# Antibody variants against a HypC/HybG/HupF family chaperone

The target is a HypC/HybG/HupF family hydrogenase formation chaperone from Pseudomonadota: MCLGVPMKIVSLHGERAFAEALGVRREIGLSLLPQPWPDPGDYVMVHVGYAIERVDATLAEESHTLWQAMEAGRDA

The starting template is an antibody Fv, its heavy (HC) and light (LC) chains each numbered sequentially: VH: QVQLVQSGAEVKKPGASVKVSCKASGYTEEIYFIHWVRQAPGQGLEWMGRIIVVLDRKKYAPRLQDRVTMTRDTSTSTVYMELSSLRSEDTAVYYCAREDLRHSLYWGQGTTVTVSS VL: DVVMTQSPLSLPVTLGQPASISCKSSQSVQFGEDTNYVNWFQQRPGQSPRRLIYEASNRDSGVPDRFSGSGSGTDFTLKISRVEAEDVGVYYCMQDLQAPLTFGQGTRLEIK

Computed backbone of the complex, before any changes:
């Protein structure tokens, strides 16, 4: 199950947000999420440029750690 | 091609409710919005709200949120907009519009609702 | 709510000549550095609205290249390079950066 890496909300305004994962920042839509929307620092899963669900920060950070270890192992 | 077909014209008295349907046909994405937009005679467009159909998640315009309800019936690919406590200023053409995540936008033909005593 | 103000509200134009419609928002509809959440719609007499432009400058599918959008922040313009008879109708701007989504009052384009 590889739907992508959870992204961390950096900032938001209106129905849009900047989010980042693994050094990549992108703009995403928030309109698929229930209100209240996430705060900066919260994690979301992204599909086709939209946040589709919130994810637990512990799980998200573990996912990033695993992803980074896989990349480091490939380069090593 | 996506087509949106709305229910027929309605005449209502003040204080009643109206429920307008919007049925989608054709190939569609799994995640999409249905917006409702109305237009009083000789007037501009007013956004009433939207529903994210697969999630049954709604956002209503604050001006209308106490009187509008949007629902879906996935078995018939139909979305409904119900407006209660009707007033004469609710006389309008009511449109549904489908928007997907990739910038596609399709409109229904409109439903005329007339509120008169 | 974001108020969208159009001018002019009535626009008589000679066939083959350019037309320009202004839309100003009461607050910025720009997100980040580049994206402006303004749409332009055309409504021909007796018809449903049709989107022409999204994100301020992107033409929707099937829209003739004589239609173009520009602007940023709070000031936006729809241009028609050469007006044709089929362009008669009312044009609306709309912002979709934040709910409620809000439309301008409309500009009625007529052939004089």
């Amino acid at each position: 199950m590889c739907l992508g890496v959870p992204m961390k909300i950096v900032s938001l305004h209106g129905e849009r947000a900047f989010a980042e994962a693994l050094g990549v920042r992108r703009e995403i839509g928030l309109s698929l999420l229930p209100q209240p929307w996430p705060d900066p620092g919260d994690y979301v899963m992204v599909h086709v440029g939209y946040a589709i669900e919130r994810v637990d920060a512990t799980l998200a950070e573990e996912s990033h750690t695993l992803w980074q270890a896989m990349e480091a192992g490939r380069d090593a | 091609q996506v087509q949106l077909v709305q229910s027929g014209a309605e005449v209502k008295k003040p204080g009643a409710s109206v429920k307008v349907s919007c049925k989608a046909s054709g190939y569609t994405e799994e995640i999409y919005f249905i917006h409702w937009v109305r237009q009083a005679p000789g007037q501009g467009l007013e956004w009433m709200g939207r529903i994210i159909v697969v999630l049954d998640r709604k956002k209503y315009a604050p001006r209308l949120q106490d009187r509008v309800t949007m629902t879906r019936d996935t078995s018939t690919s139909t979305v409904y907009m119900e407006l209660s406590s009707l007033r004469s200023e609710d006389t309008a053409v009511y449109y549904c519009a489908r928007e997907d995540l990739r910038h596609s936008l399709y409109w229904g033909q409109g439903t005329t609702v007339t509120v008169s005593s | 709510d974001v108020v969208m103000t159009q001018s002019p509200l009535s626009l008589p134009v000679t066939l083959g000549q350019p037309a320009s419609i202004s839309c100003k928002s009461s607050q910025s509809v720009q997100f980040g550095e580049d994206t402006n959440y303004v749409n332009w719609f055309q409504q021909r007499p007796g018809q449903s609205p049709r989107r022409l432009i999204y994100e301020a400058s992107n033409r929707d599918s099937g829209v003739p290249d004589r239609f173009s959008g520009s602007g940023s922040g709070t000031d936006f313009t729809l241009k028609i390079s050469r007006v044709e008879a089929e362009d008669v109708g009312v044009y609306y701007c709309m912002q979709d950066l934040q709910a409620p989504l809000t439309f301008g009052q409309g500009t009625r384009l007529e052939i004089k």

All structures and outcomes here are a model's predictions, plausible but untested by experiment.

## Trial 1: HC R57N

HC R57, in CDR-H2, hydrogen-bonds to the backbone of target L32 and lies against target L33 and P34. The prediction flags the change to asparagine as probably far looser than the template. The model can no longer place the binder with confidence. Asparagine can donate a hydrogen bond, but it is likely too short to reach that backbone.

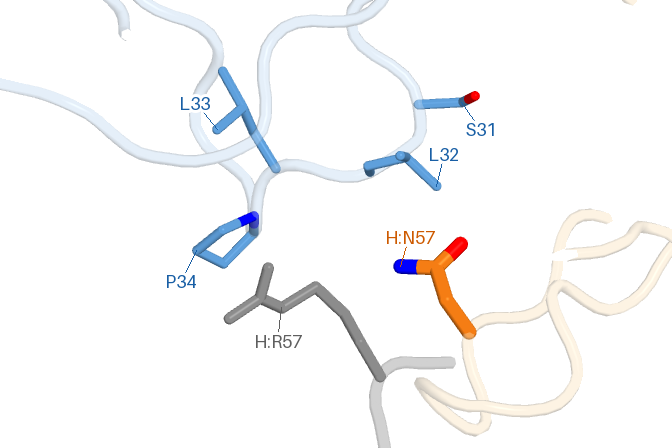
HC R57N, with the old side chain in gray, the new one in orange and target S31, L32, L33 and P34 in blue. These views use one predicted model apiece and draw its polar contacts as dashes; the discussion ignores those that don't recur across predictions.

## Trial 2: HC L101W

In CDR-H3, HC L101 rests on target V48 and Y50. The HC L101W variant is predicted to bind much less strongly than the template. No reliable pose emerges. Tryptophan keeps the position hydrophobic, so I suspect its bulk is more than this patch can accommodate.

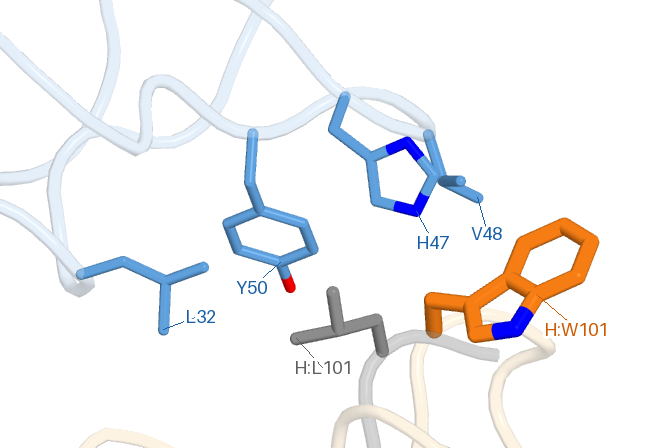
HC L101W beside target L32, H47, V48 and Y50.

## Trial 3: HC R57V and LC F31H

HC R57 holds the target's L32 to P34 loop, while LC F31, in CDR-L1, covers target L12, H13, R16, A17, F18 and E27. Under HC R57V and LC F31H together, predicted affinity moves sharply downward. The docking becomes uncertain. Valine has no side-chain donor and histidine is more polar than phenylalanine, so either could be responsible.

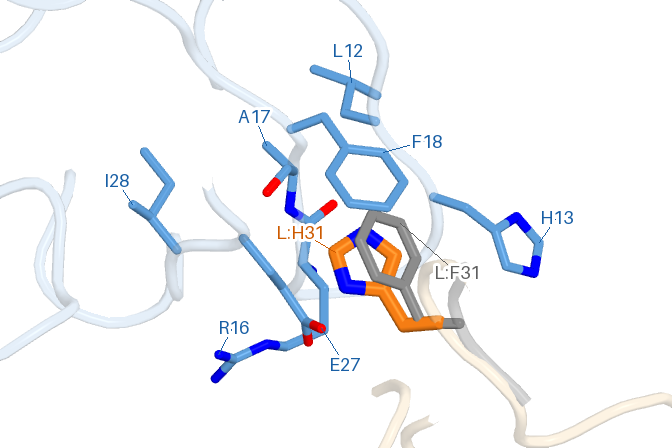
LC F31H, laid onto the template's pose, with target L12, H13, R16, F18 and E27.

## Trial 4: HC R57K

Lysine replaces the arginine that bonds to the backbone of target L32, keeping the positive charge. This variant is modelled as far looser than the template, and it yields no dependable contacts. Charge alone seems insufficient: the site likely needs arginine's reach and its flat guanidinium group, which can donate hydrogen bonds in several directions.

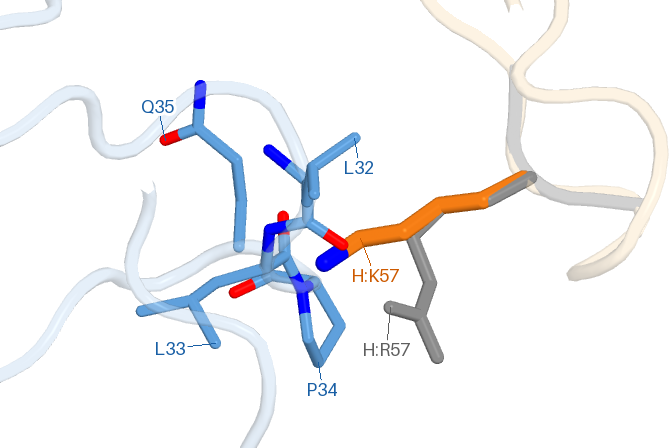
HC R57K, laid onto the template's pose, with target L32, L33, P34 and Q35.

## Trial 5: LC L97Q

LC L97, in CDR-L3, leans on target H13 and R16, and its backbone hydrogen-bonds to that of target E15. The LC L97Q variant is expected to bind much less strongly. Its position on the target is unresolved. Glutamine could in principle keep the backbone bond, which suggests that leucine's nonpolar packing helps seat this loop.

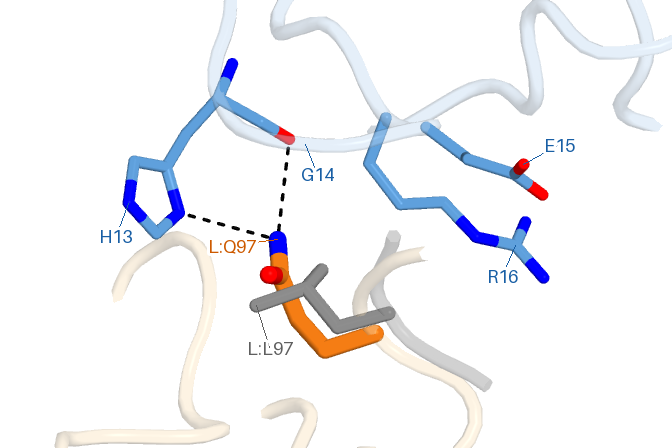
LC L97Q next to target H13, G14, E15 and R16.

## Trial 6: LC Q98R

The neighbouring LC Q98 sits against target G14, in a short loop between strands. With arginine here, the binder's computed affinity falls steeply. The model offers no trustworthy arrangement to inspect, but a longer, charged side chain may be hard to fit so close to the target's backbone. The starting design remains the template.

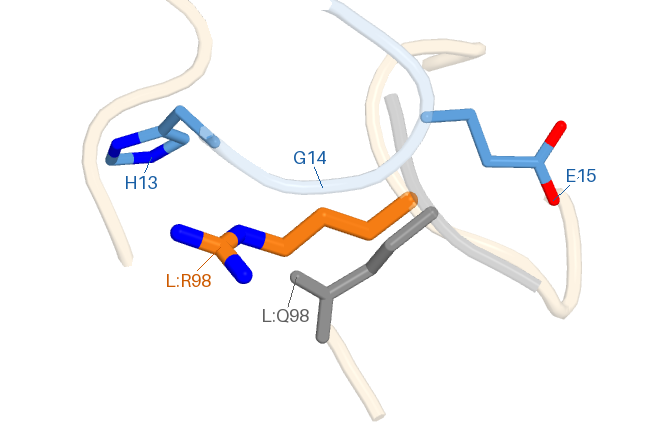
LC Q98R near target H13, G14 and E15.

## Trial 7: HC L55F and LC L101H

HC L55, in CDR-H2, only grazes target L32, and LC L101, in CDR-L3, has no consistent contact with the target. The prediction flags HC L55F with LC L101H as probably far tighter than the template, and both changes are carried forward.

LC H101 now hydrogen-bonds to target E15, the glutamate that forms a salt bridge with HC R50, while HC F55 still only brushes target L32. Giving that carboxylate a polar partner in place of a leucine is an attractive explanation, but the changes arrive together and neither can take the credit alone.

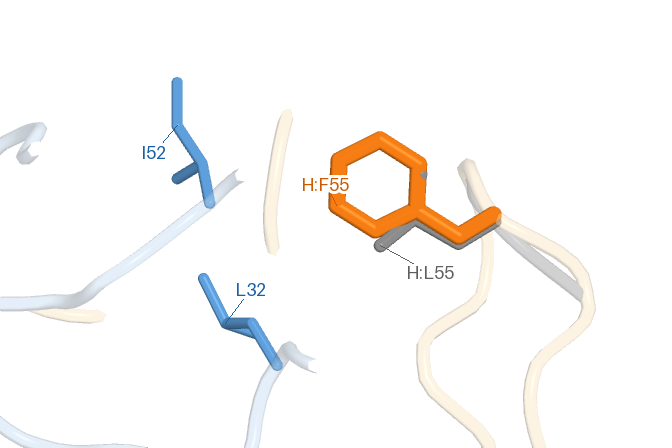
HC L55F with target L32 and I52.

## Trial 8: HC R102E

HC R102, in CDR-H3, lies against target V48, and glutamate reverses its charge. The HC R102E variant is predicted to bind about as strongly as the template, which keeps its arginine. Glutamate meets the same valine, so the contact likely depends on the aliphatic stem that both side chains share, with little role for the charged tip.

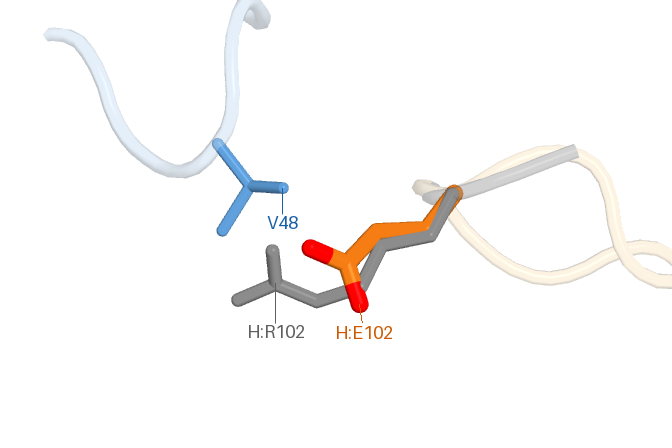
HC R102E beside target V48.

## Trial 9: LC F31W

LC F31 spreads over the strand surface formed by target L12, H13, R16, A17, F18 and E27. Under LC F31W, predicted affinity drops a long way. The model does not settle on a binding mode. Aromatic character is apparently not enough, and the larger indole may overfill a site that suits a phenyl ring.

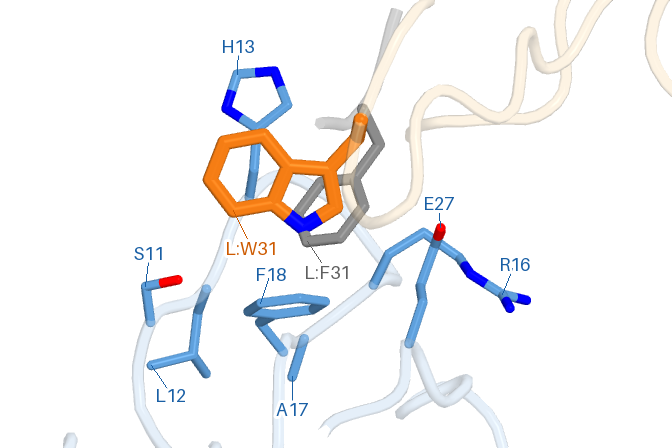
LC F31W among target L12, H13, R16, A17, F18 and E27.

## Trial 10: LC D96F

LC D96, in CDR-L3, makes only glancing contact with target E15. With phenylalanine here, the binder is computed to be far looser than the template. The new ring is just as marginal to target E15, and LC A99 gains a backbone hydrogen bond to that residue. These contacts do not explain the loss; perhaps the aspartate supports the shape of its own loop.

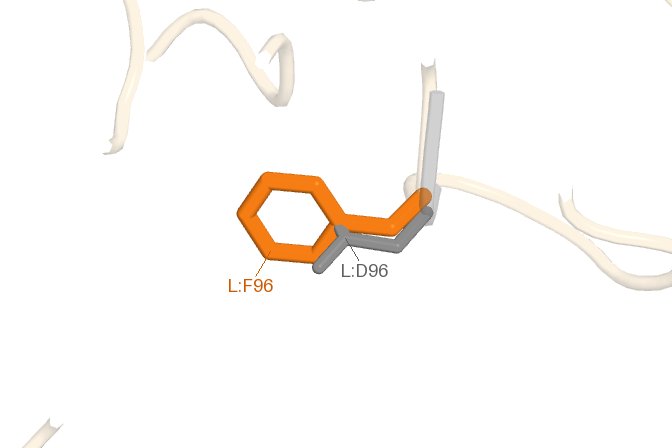
LC D96F, with no target residue close enough to be drawn.

## Trial 11: HC I52K and LC L97D

HC I52, in CDR-H2, presses on target L32, and LC L97 meets target H13 and R16 while pairing with the backbone of target E15. The variant carrying HC I52K and LC L97D is expected to bind much less strongly. There is no convincing pose. Each change puts a charge where a nonpolar side chain was packed, likely at a cost in desolvation, though their shares cannot be separated.

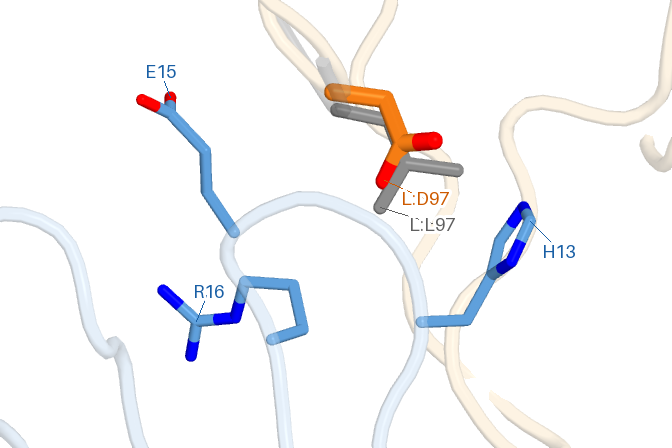
LC L97D, laid onto the template's pose, with target H13, E15 and R16.

## Trial 12: HC F33L

HC F33, in CDR-H1, touches target S31, L32 and Y50 in the current template. Under HC F33L, modelled affinity moves upward, and this variant becomes the template.

The leucine keeps only the contact with target L32, but its neighbours adjust. HC R50 now lies against target S31 and hydrogen-bonds to its backbone, and HC F55 reaches target I52. Meanwhile HC I31 loses target L32, and HC R57 loses target L33. My reading is that removing the ring lets CDR-H2 settle more favourably.

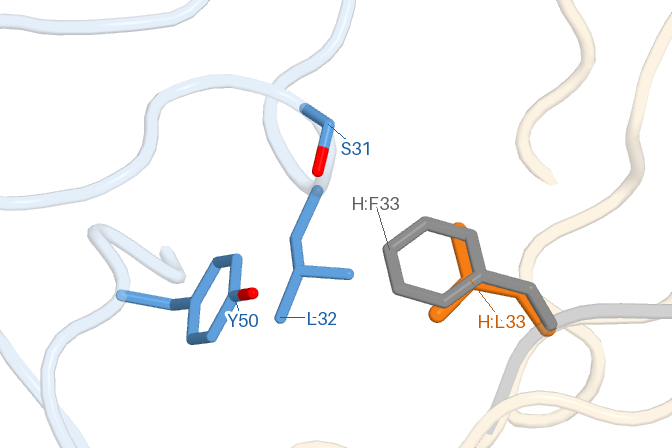
HC F33L with target S31, L32 and Y50.

## Trial 13: HC R57L

In this template, HC R57 hydrogen-bonds to the backbones of target L32 and I52, rests on target P34 and forms a salt bridge with target E53. The prediction flags leucine here as probably far looser. The complex is no longer confidently modelled. Leucine can supply neither the hydrogen bonds nor the charge, and together with asparagine and lysine it points to a specific need for arginine.

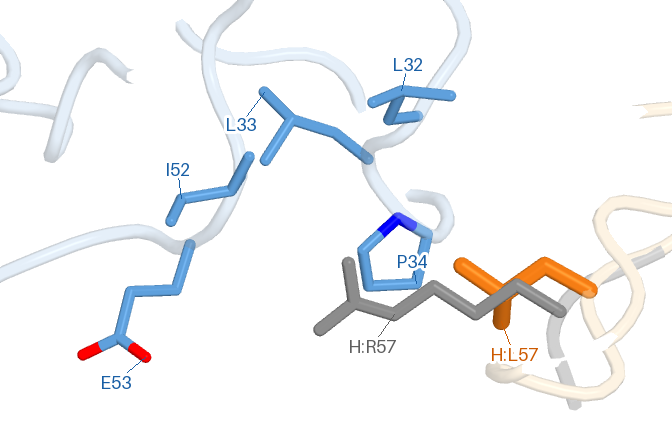
HC R57L near target L32, L33, P34, I52 and E53.

## Trial 14: LC H101Y

LC H101 hydrogen-bonds to target E15. The LC H101Y variant is predicted to bind less strongly, so histidine stays. Tyrosine keeps a hydrogen bond to target E15 and adds packing against it, and LC A99 gains a backbone bond there too, but HC R50 no longer packs against target S31. The longer side chain may disturb the arrangement around the glutamate, though the contacts alone do not settle this.

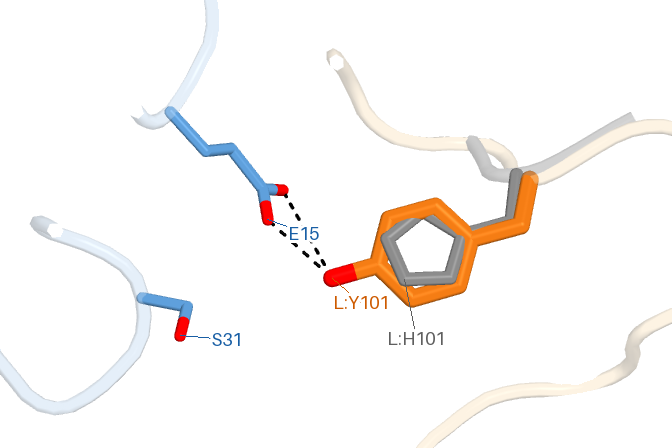
LC H101Y with target E15 and S31.

## Trial 15: HC R102E with HC L33 in place

HC R102 still rests on target V48 in the template carrying HC F33L. When it is changed to glutamate in this setting, predicted affinity hardly moves, and arginine is retained. This time the glutamate only skims the valine. Since neither reversing the charge nor thinning the contact matters much, the position is likely peripheral.

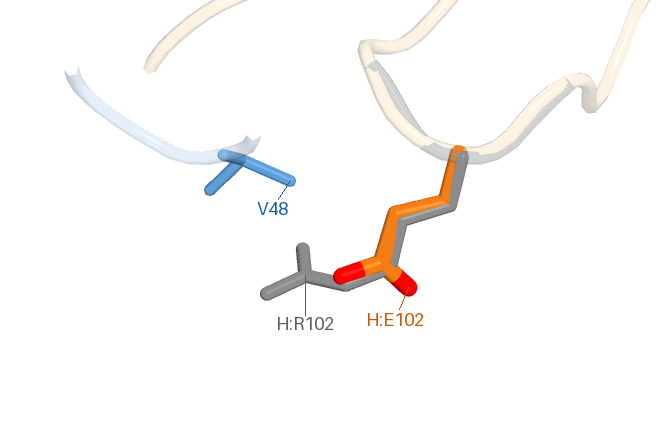
HC R102E and target V48.

## Trial 16: HC F55M and LC F31L

HC F55 lies against target I52, and LC F31 covers the patch around target H13, R16 and F18. Changing them to methionine and leucine, respectively, gives a binder predicted to be far looser than the template. Its placement is too uncertain to assign contacts. Both positions stay hydrophobic, so the loss of a flat ring may matter, at one site or both.

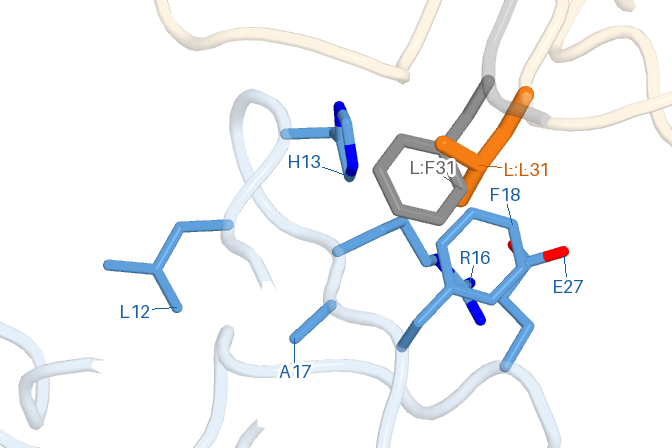
LC F31L among target L12, H13, R16, A17, F18 and E27.

## Trial 17: LC F31E

The surface under LC F31 includes charged target R16 and E27 as well as nonpolar target L12, A17 and F18. The LC F31E variant is expected to bind much less strongly. No well-defined complex results. Glutamate might pair with target R16, but it gives up the ring's packing and would bring a negative charge near target E27, which likely costs more.

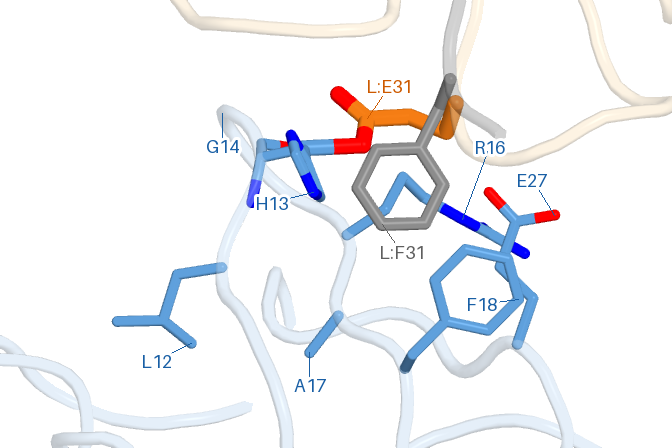
LC F31E with target L12, H13, R16, F18 and E27.

## Trial 18: HC I52V

HC I52 sits against target L32, and valine shortens it by a carbon while keeping the β-branch. Under HC I52V, computed affinity rises, and the change joins the template.

Valine still meets target L32. HC I31 regains its contact with that leucine and HC R57 regains target L33, although HC R50 gives up its hydrogen bond to the backbone of target S31. The smaller side chain plausibly lets its neighbours close around the target loop.

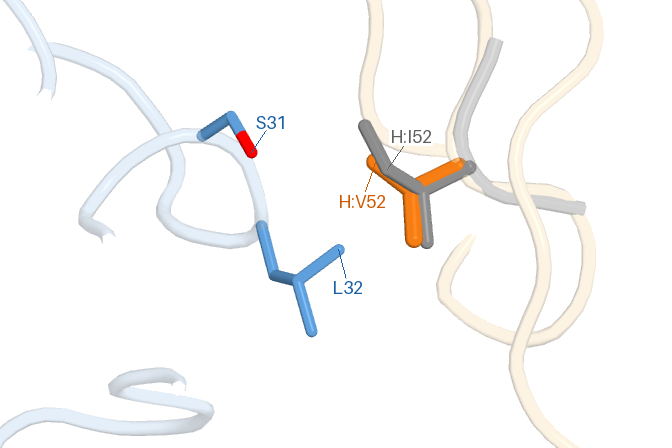
HC I52V beside target S31 and L32.

## HC F33L, I52V and L55F with LC L101H

The best design of the series carries these four changes. Its interface is confidently modelled, and it is predicted to bind far more tightly than the start.

Its sequence is: VH: QVQLVQSGAEVKKPGASVKVSCKASGYTEEIYLIHWVRQAPGQGLEWMGRIVVVFDRKKYAPRLQDRVTMTRDTSTSTVYMELSSLRSEDTAVYYCAREDLRHSLYWGQGTTVTVSS VL: DVVMTQSPLSLPVTLGQPASISCKSSQSVQFGEDTNYVNWFQQRPGQSPRRLIYEASNRDSGVPDRFSGSGSGTDFTLKISRVEAEDVGVYYCMQDLQAPHTFGQGTRLEIK

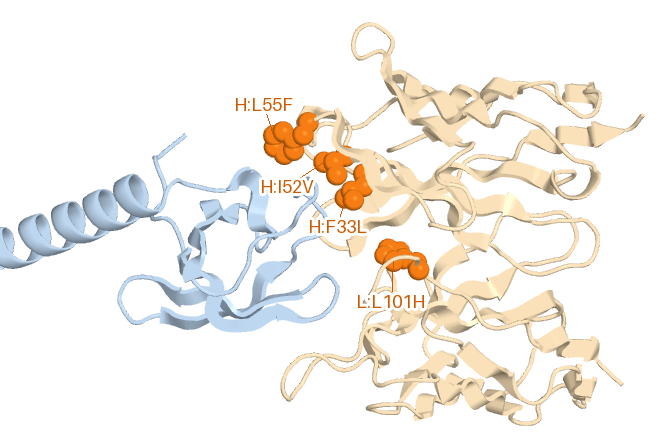
The whole final complex, with the target in pale blue, the binder in pale orange and the side chains that differ from the start as orange spheres.

On the heavy-chain side, the predictions favor modestly sized aliphatic residues around target L32: HC I31, L33, V52 and L101, the last also covering target V48 and Y50. Trimming HC positions 33 and 52 helps, whereas tryptophan at HC 101 is strongly disfavored. They also favor arginine at HC 57, where it bonds to the target backbone and pairs with target E53; even lysine is no substitute. HC 102 accepts either charge.

On the light-chain side, they favor phenylalanine at LC 31 on the target's strands, with LC Y37 hydrogen-bonding to target R16 and E27. Leucine at LC 97 and glutamine at LC 98 suit the turn from target H13 to R16, the glutamine now hydrogen-bonding to target H13. Target E15 is met by HC R50, the backbone of LC L97 and LC H101. Histidine is preferred there to tyrosine, though its advantage over leucine is seen only together with HC F55, which ends up against target I52.

The things to avoid, by these predictions, are larger rings in sites already filled, polar or charged replacements for the packed hydrophobic residues, and arginine at LC 98. LC D96 is also best kept: it scarcely meets the target, yet phenylalanine there is expected to weaken binding greatly.